The target was a bacterial antitoxin with the following sequence: MNERITIDANICHGKPVIKGTRVLVANILSALGSGDSIEEILNDYPNITREDIFAAIKFGGQLSRFEELPYEEKVL

The starting antibody Fv, numbered sequentially along each chain, was: VH: QVQLVQSGAEVKKPGASVKVSCKASGYTFTDYYINWVRQAPGQGLEWMGDIEVEDGDTQYDKKFQGRVTMTRDTSISTAYMELSRLRSDDTAVYYCARWGVGGKIPYGMDVWGQGTTVTVSS VL: DIQMTQSPSFLSASVGDRVTITCRASQGVYNNLAWYQQKPEKAPKRLIYAANRLDSGVPSRFSGSGSGTEFTLTISSLQPEDFATYYCQQDYYNGYTFGQGTKLEIK

Folding the sequences together gives this model.
């Protein structure tokens, strides 16, 4: 778990957020994927830092590795 | 230009239900939560619950759990709050307010409806 | 269950006075604290979000401070139009609890 990211059932239905905020990691990643600059995101979410945006990116990278782990079913 | 416009005042008898509407305009309705807050005469603000407009997920304050239902119709940008088994202490002004989890202002309720007065009397 | 306690409940002050209203959370909410102004028979209006960020169009005489469990709203030079009830609200944990309100009367 990234120390800048919180997953708590009492905050945004347990969706990953930047710690101490209700800013969704998914929204940060979606904005980056749409071509928004880091500066535009910082203006849009004044309660997060540049380091928080990098933590969101790192979190997404970790998830994509997890989704790419081989899953082998045993052949009978 | 961003507005929330609520339905008109209601007078109800104890035991009845009331459904208040909240029509949004001037923004992308599905990017926000709609919250419902009530205020009894001479009293403070009391949060009742919210609805995530995009997927319809709700959460309700324990005080209202079992009596309140919050819904929305995205085709007409309208949220609804229904309160059943009304009592005289449900007499209040009911407000809707938006709160952007996916929006640009993630804190507090930045836009409020004008309020809907619900009077419960025999 | 997060309680928000405002102090004082009533405040009377003169035009030009510096006024401070406090809000205490029963547990830490970081900077997830908003302040609202409500005039009679009107909907609340957000003044401050994220503890210390002024909403658009709000006069600069309003300011907010604090984090964690203790917060303040300050009006540096009270004006006649500041007669209202002021509410704090935590918006971090579910329940989004309001304080009980502070009624500000101007003499």
């Amino acid at each position: 778990m990234n120390e800048r990211i919180t997953i708590d059932a009492n905050i945004c239905h347990g969706k990953p957020v930047i710690k101490g905020t209700r800013v969704l990691v998914a929204n940060i990643l979606s904005a980056l994927g749409s071509g928004d600059s880091i500066e535009e995101i910082l203006n849009d979410y004044p309660n997060i830092t540049r380091e928080d945006i990098f933590a969101a990116i790192k979190f997404g990278g970790q998830l994509s590795r997890f989704e790419e782990l081989p899953y082998e079913e045993k052949v009978l | 230009q961003v507005q929330l416009v609520q339905s008109g005042a209601e007078v109800k008898k104890p035991g009845a239900s009331v459904k208040v509407s909240c029509k949004a305009s001037g923004y992308t309705f599905t990017d926000y939560y709609i919250n419902w807050v009530r205020q009894a005469p001479g009293q403070g603000l009391e949060w009742m619950g919210d609805i995530e407009v995009e997927d319809g997920d709700t959460q309700y304050d324990k005080k209202f759990q079992g009596r309140v239902t919050m819904t929305r119709d995205t085709s007409i940008s309208t949220a609804y709050m229904e309160l059943s088994r009304l009592r005289s202490d449900d007499t209040a002004v009911y407000y809707c307010a938006r709160w952007g989890v996916g929006g640009k202002i993630p804190y507090g309720m930045d836009v409020w409806g004008q309020g809907t007065t619900v009077t419960v009397s025999s | 269950d997060i309680q928000m306690t405002q102090s004082p409940s009533f405040l009377s002050a003169s035009v030009g006075d510096r006024v401070t209203i406090t809000c205490r959370a029963s547990q830490g909410v970081y900077n997830n604290l908003a302040w609202y102004q409500q005039k009679p028979e009107k909907a609340p209006k957000r003044l401050i979000y994220a503890a210390n960020r002024l909403d658009s169009g709000v006069p600069s005489r309003f300011s907010g401070s604090g984090s964690g469990t203790e917060f303040t709203l300050t009006i540096s030079s009270l004006q006649p139009e500041d007669f209202a009830t002021y509410y704090c609200q935590q918006d971090y944990y579910n329940g989004y609890t309001f304080g009980q309100g502070t009624k500000l009367e101007i003499k």

All structures and effects on binding described here were predicted by computation, not measured.

## Design 1: light-chain Tyr93

Light-chain tyrosine 93, which rested against target Ile11, was mutated to arginine. Engineered into the starting antibody, the mutation was predicted to preserve binding. Arg93 kept the Ile11 contact and formed a salt bridge with target Asp8, while heavy-chain Asp50 and Asp57 gained hydrogen bonds to target His13. Lost hydrogen bonds from light-chain Tyr92 and Asn94 to the target backbone may have offset these gains. The starting antibody remained the working design.

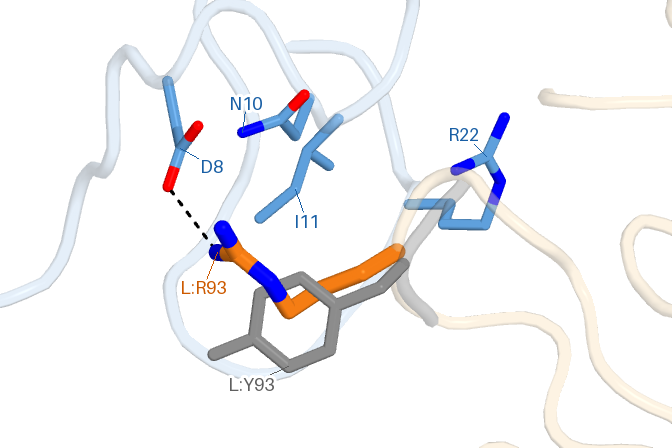
Light-chain tyrosine 93 to arginine, with the old side chain in gray, the new one in orange, and target Asp8, Asn10, Ile11 and Arg22 in blue. Only one of the repeated predictions is pictured each time, with dashes for its possible hydrogen bonds; the text goes by what most predictions agree on, which may be fewer bonds.

## Design 2: heavy-chain Glu52 and Trp99

Heavy-chain glutamate 52, salt-bridged to target Lys15, was mutated to aspartate, and heavy-chain tryptophan 99, which lay against target Arg22, to glutamate. Of the working design and this variant, neither was the better predicted binder, and the pair was dropped. Asp52 maintained the salt bridge, whereas Glu99 only grazed Arg22 despite its complementary charge.

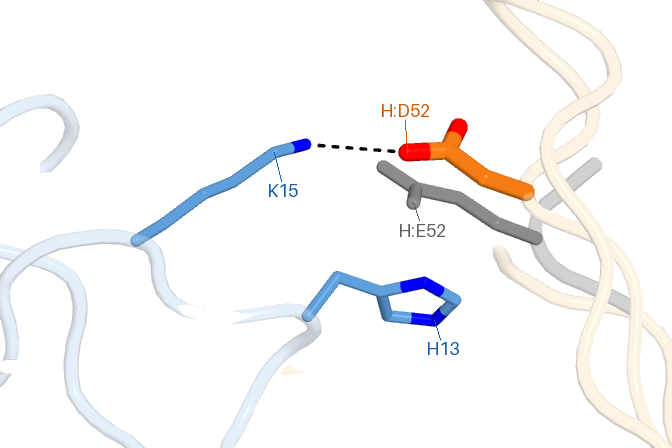
Heavy-chain glutamate 52 to aspartate, with target His13 and Lys15.

## Design 3: light-chain Asn32

Light-chain asparagine 32, hydrogen-bonded to the backbone of target Gly20, was mutated to serine. For this variant, predicted affinity declined, and asparagine was retained. Ser32 could not be placed reliably, although its shorter side chain might fail to reach that backbone.

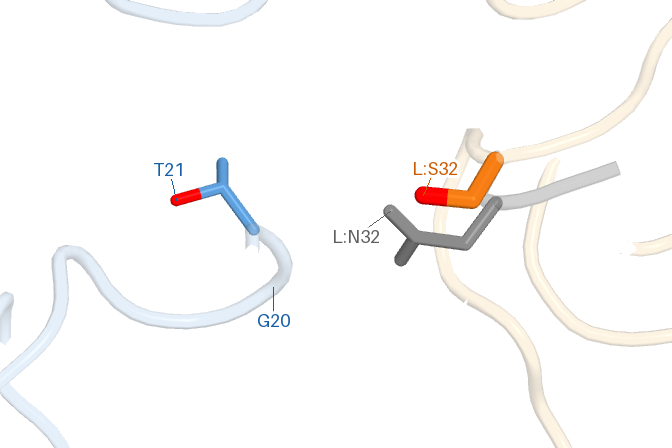
Light-chain asparagine 32 to serine, with target Gly20 and Thr21.

## Design 4: heavy-chain Lys104

Heavy-chain lysine 104, in marginal contact with target Asp44, was mutated to proline. On evaluation, this binder was predicted to bind as strongly as the working design, which was kept. Pro104 merely brushed target Tyr45, suggesting that neither residue contributed much in this background.

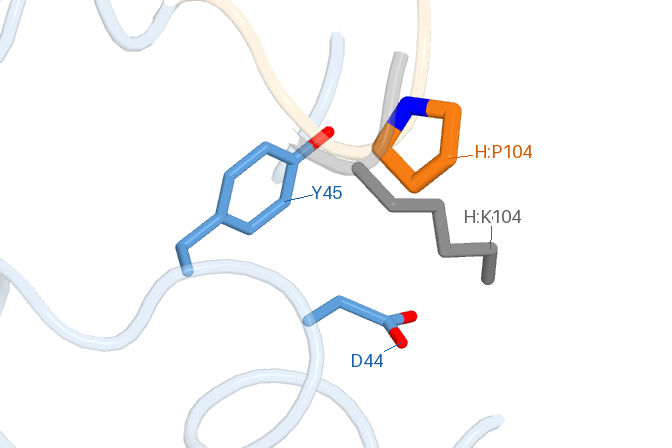
Heavy-chain lysine 104 to proline, with target Asp44 and Tyr45.

## Design 5: heavy-chain Trp99

Heavy-chain tryptophan 99, which leaned on target Arg22, was mutated to tyrosine. Under this mutation, modelled binding was essentially unaffected, and the working design stood. Tyr99 also lay against Arg22, so one aromatic ring apparently served as well as the other.

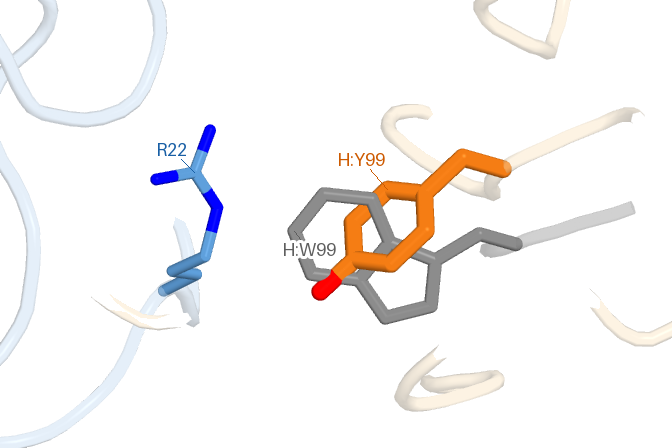
Heavy-chain tryptophan 99 to tyrosine, beside target Arg22.

## Design 6: light-chain Asn32

Light-chain asparagine 32, the hydrogen-bond partner of the target Gly20 backbone, was mutated to aspartate. With this change, the binder was expected to bind less avidly, and it was set aside. The position of Asp32 was uncertain. Aspartate matches asparagine in size but lacks its amide donor, which may be needed to engage a backbone carbonyl.

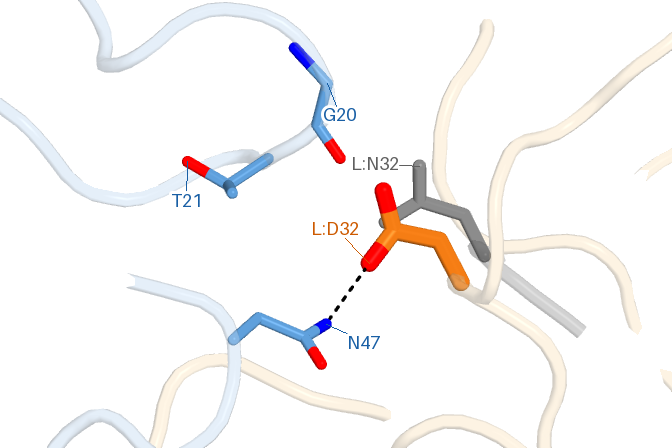
Light-chain asparagine 32 to aspartate, with target Gly20, Thr21 and Asn47.

## Design 7: heavy-chain Trp99

Heavy-chain tryptophan 99, in contact with target Arg22, was mutated to aspartate. Engineered into the working design, the mutation tightened predicted binding and was carried forward. Asp99 formed a salt bridge with Arg22, a backbone hydrogen bond to that arginine passed from light-chain Tyr92 to Asp91, and heavy-chain Pro106 met target Tyr45. Charge pairing probably suited Arg22 better than aromatic packing, given suitable geometry: the longer glutamate in design 2 had made no such bridge.

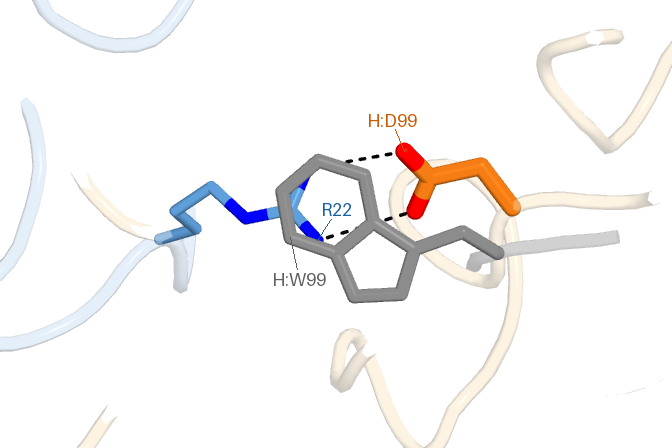
Heavy-chain tryptophan 99 to aspartate, beside target Arg22.

## Design 8: heavy-chain Tyr33

Heavy-chain tyrosine 33, which lightly touched target His13, was mutated to lysine. Of the two, the working design was the better predicted binder and was retained. Lys33 brought a positive charge close to target Arg22, making repulsion a likely cause. Packing was also lost between heavy-chain Gln59 and target His13, and between heavy-chain Pro106 and target Tyr45.

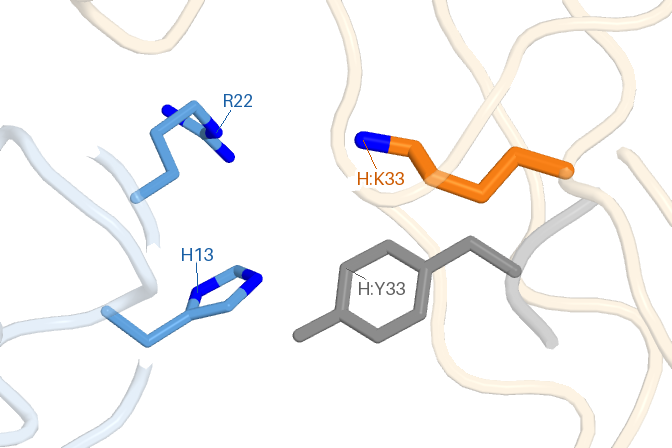
Heavy-chain tyrosine 33 to lysine, with target His13 and Arg22.

## Design 9: light-chain Tyr93

Light-chain tyrosine 93, still against target Ile11, was again mutated to arginine, now alongside heavy-chain Asp99. Computed affinity held steady, and the mutation was not adopted. Arg93 again touched Ile11 and paired with target Asp8, and heavy-chain Tyr33 reached target Cys12. However, light-chain Tyr92 lost its hydrogen bond to target Gly20 and its contact with Thr21, plausibly cancelling the benefit.

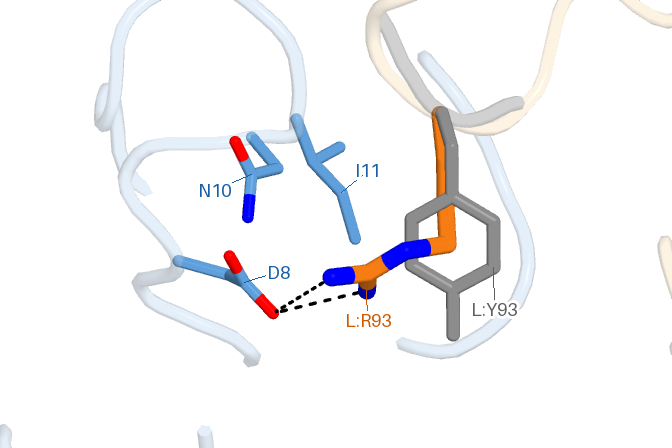
Light-chain tyrosine 93 to arginine, with target Asp8, Asn10 and Ile11.

## Design 10: light-chain Asn32

Light-chain asparagine 32, bonded to the target Gly20 backbone, was mutated to tyrosine. When evaluated, this binder was predicted to bind more weakly than the working design and was discarded. Tyr32 lay against target Thr21 and Arg22 and hydrogen-bonded to Asn47 and the Arg22 backbone, but the Gly20 bond was gone, and heavy-chain Pro106 left target Tyr45. Together with serine and aspartate, this suggested that a compact amide directed at Gly20 mattered more than additional contacts.

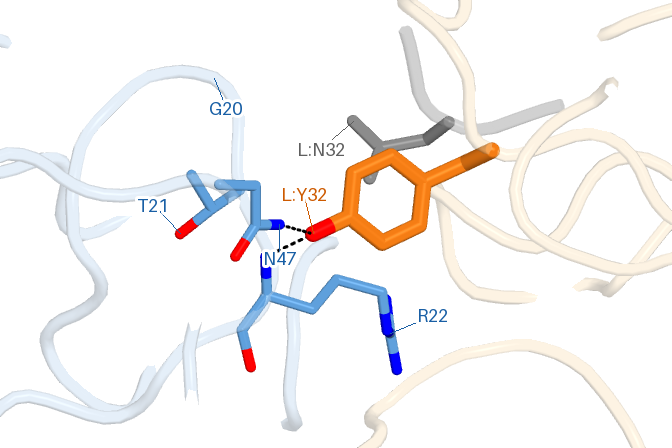
Light-chain asparagine 32 to tyrosine, with target Gly20, Thr21, Arg22 and Asn47.

## Design 11: light-chain Asn94

Light-chain asparagine 94, which rested on target Asn10 and shared a backbone-to-backbone hydrogen bond with it, was mutated to serine. Under this mutation, predicted binding was better, and the variant became the working design. Ser94 preserved both interactions. Heavy-chain Gln59 gained a hydrogen bond to the target Ala9 backbone, while heavy-chain Tyr107 lost its packing against target Asn47. The smaller residue may have let its neighbours settle more favorably, though its own contacts did not explain the gain.

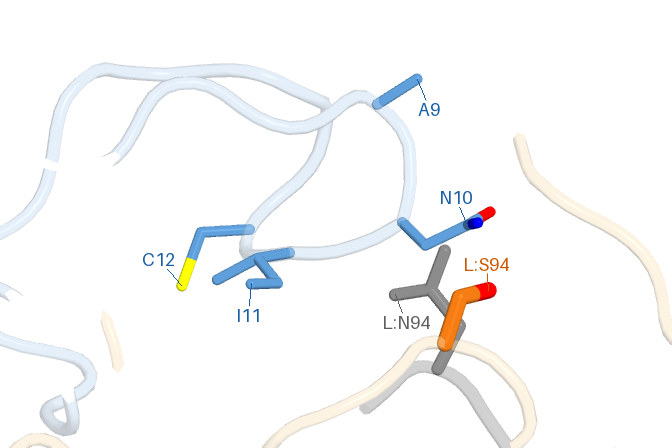
Light-chain asparagine 94 to serine, with target Ala9, Asn10, Ile11 and Cys12.

## Design 12: light-chain Asp91

Light-chain aspartate 91, which held target Arg22 through a salt bridge, packing and a backbone hydrogen bond, was mutated to glutamate. With this change, the binder was expected to bind less avidly, so aspartate stayed. Glu91 kept both polar interactions but not the packing, and heavy-chain Pro106 lost its backbone hydrogen bond to Arg22. Although heavy-chain Tyr107 regained contact with target Asn47, the longer acid probably disturbed the fit around the arginine.

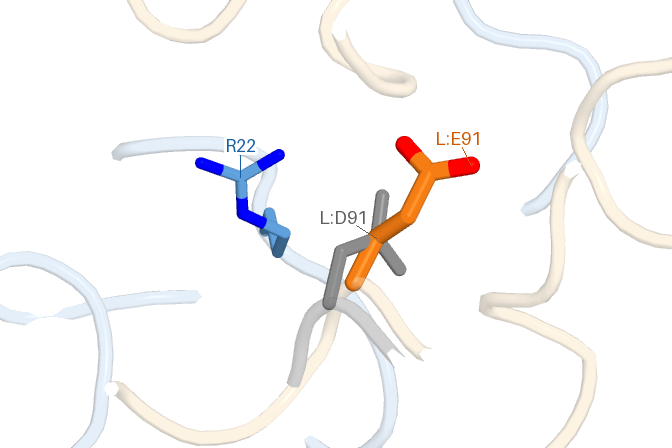
Light-chain aspartate 91 to glutamate, beside target Arg22.

## Design 13: heavy-chain Val53 and Pro106

Heavy-chain valine 53 was mutated to leucine, and heavy-chain proline 106 to glutamate. Val53 had no persistent target contact, whereas Pro106 lay against target Arg22, Val23 and Tyr45 and bonded to Arg22 through its backbone. Engineered into the working design, the pair tightened predicted binding, and both were kept.

Leu53 likewise made no lasting contact, and Glu106 rested on target Pro46. Heavy-chain Tyr107 gained contact with target Thr21 and a hydrogen bond to the Arg22 backbone, and heavy-chain Asp57 met target His13, while some other contacts were lost. Rearrangement of the CDR-H3 loop may have helped, but neither mutation was tested alone.

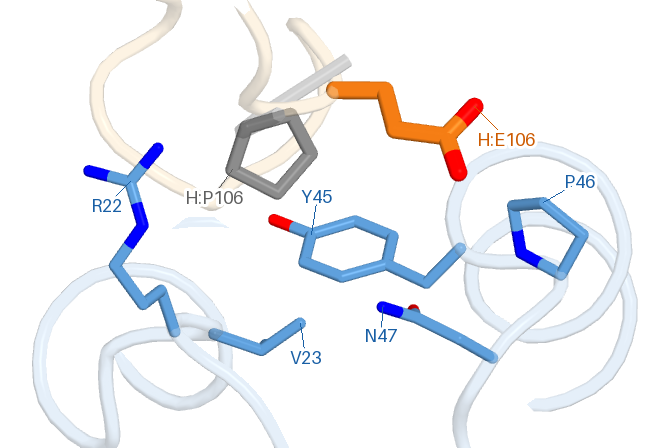
Heavy-chain proline 106 to glutamate, with target Arg22, Val23, Tyr45, Pro46 and Asn47.

## Design 14: heavy-chain Gly100

Heavy-chain glycine 100, which had no stable target contact, was mutated to arginine. Of the two, the variant was the better predicted binder, and it replaced the working design. Arg100 scarcely reached target Arg22, but contacts shifted along the heavy-chain loop. The Lys104 backbone bonded to target Asn47, Ile105 replaced Glu106 against target Pro46, and Gly102 took over from Val101 in bonding to target Asn27. The benefit was probably indirect, with removal of a flexible glycine favoring a different loop shape.

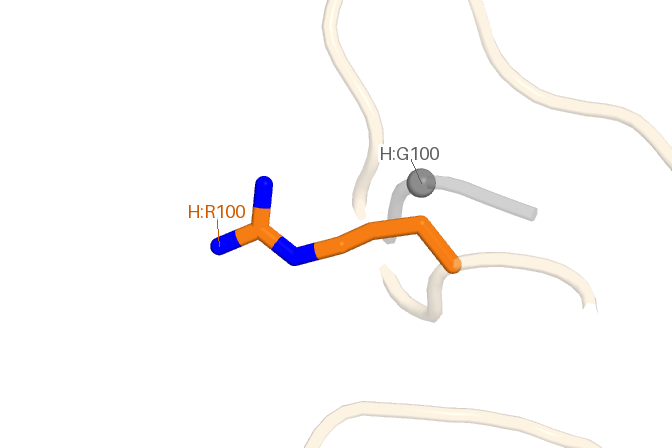
Heavy-chain glycine 100 to arginine, with no target residue near enough to be drawn.

## Design 15: heavy-chain Lys104 and Ile105

Heavy-chain lysine 104 was mutated to proline, and heavy-chain isoleucine 105 to lysine. Lys104 now lay along target Asp44 and Tyr45, with a salt bridge to Asp44 and a backbone hydrogen bond to Asn47, while Ile105 covered target Pro46 and Asn47. For this variant, computed affinity declined, and neither mutation was kept.

Pro104 retained only the Tyr45 contact, and Lys105 only that with Pro46. Proline has neither a charge nor a backbone amide hydrogen, which may have mattered more than in design 4, when Lys104 was hardly engaged. The two mutations' effects could not be separated.

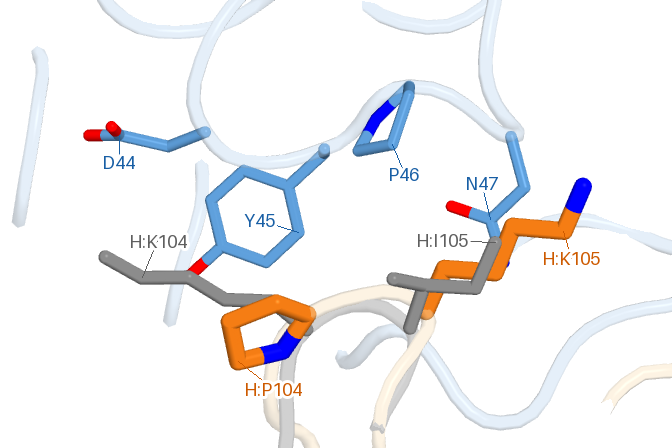
Heavy-chain lysine 104 to proline and isoleucine 105 to lysine, with target Asp44, Tyr45, Pro46 and Asn47.

## Design 16: light-chain Asp91

Light-chain aspartate 91, by now contacting target Arg22 through a backbone hydrogen bond alone, was mutated to tyrosine. On evaluation, this binder was predicted to bind more weakly than the working design and was dropped. Tyr91 kept the bond and the heavy-chain Arg100 backbone added another, but light-chain Tyr92 no longer lay against Arg22. As with glutamate, a larger side chain seemed to fit poorly here.

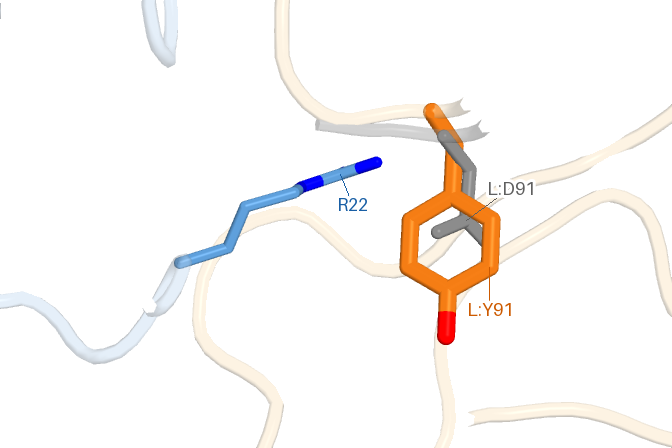
Light-chain aspartate 91 to tyrosine, beside target Arg22.

## Design 17: heavy-chain Gly103

Heavy-chain glycine 103, which skimmed target Arg22, Val23 and Tyr45, was mutated to phenylalanine. Under this mutation, modelled binding was worse, and glycine was retained. Phe103 only grazed target Asn27, and heavy-chain Lys104 lost its backbone bond to target Asn47. The bulky ring may have distorted the loop, outweighing packing gained elsewhere.

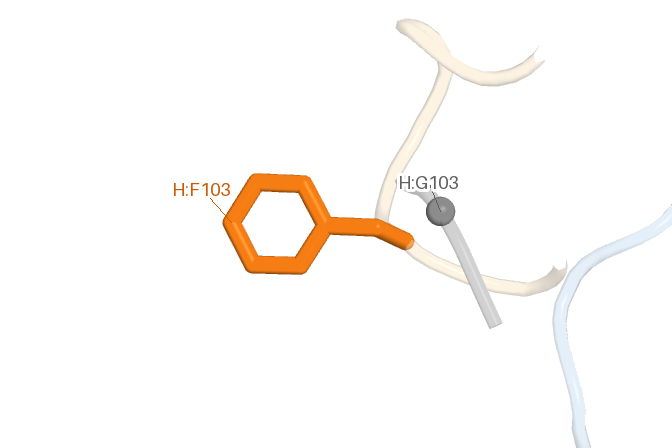
Heavy-chain glycine 103 to phenylalanine, with no target residue near enough to be drawn.

## Final design and target preferences

The best overall was design 14, predicted to bind far better than the starting antibody. It combined heavy-chain valine 53 to leucine, tryptophan 99 to aspartate, glycine 100 to arginine and proline 106 to glutamate with light-chain asparagine 94 to serine.

Its sequence was: VH: QVQLVQSGAEVKKPGASVKVSCKASGYTFTDYYINWVRQAPGQGLEWMGDIELEDGDTQYDKKFQGRVTMTRDTSISTAYMELSRLRSDDTAVYYCARDRVGGKIEYGMDVWGQGTTVTVSS VL: DIQMTQSPSFLSASVGDRVTITCRASQGVYNNLAWYQQKPEKAPKRLIYAANRLDSGVPSRFSGSGSGTEFTLTISSLQPEDFATYYCQQDYYSGYTFGQGTKLEIK

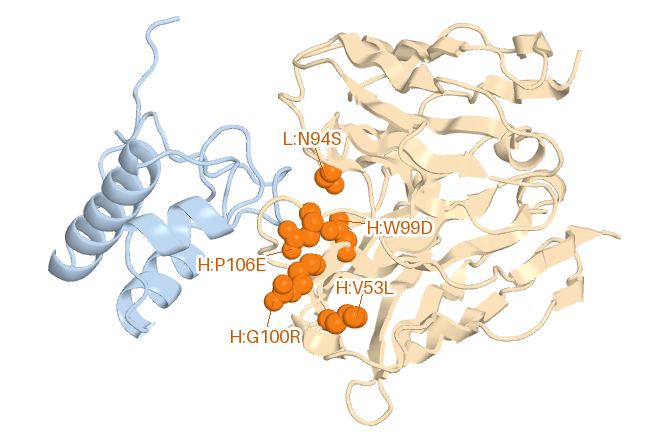
The final complex, with the target in pale blue, the binder in pale orange and side chains differing from the start as orange spheres.

The predictions favored short acids around target Arg22: aspartate at heavy-chain 99 for a salt bridge, and at light-chain 91 over larger residues. They also favored asparagine at light-chain 32 to bond with the target Gly20 backbone, and serine at light-chain 94 beside target Asn10. Light-chain Tyr30, Tyr92 and Tyr93 and heavy-chain Tyr107 supplied aromatic packing over target Ile11 and Gly20 to Arg22. Heavy-chain Tyr33, Asp50, Asp57 and Gln59 surrounded target His13, and an acid at heavy-chain 52 paired with target Lys15.

The preferred heavy-chain loop carried Arg100, a small Gly103 and Glu106, with Lys104 and hydrophobic Ile105 facing target Asp44 to Asn47. The predictions disfavored lysine at heavy-chain 33, bulk at heavy-chain 103 or light-chain 91, the proline and lysine pair at heavy-chain 104 and 105, and every tested replacement of light-chain Asn32.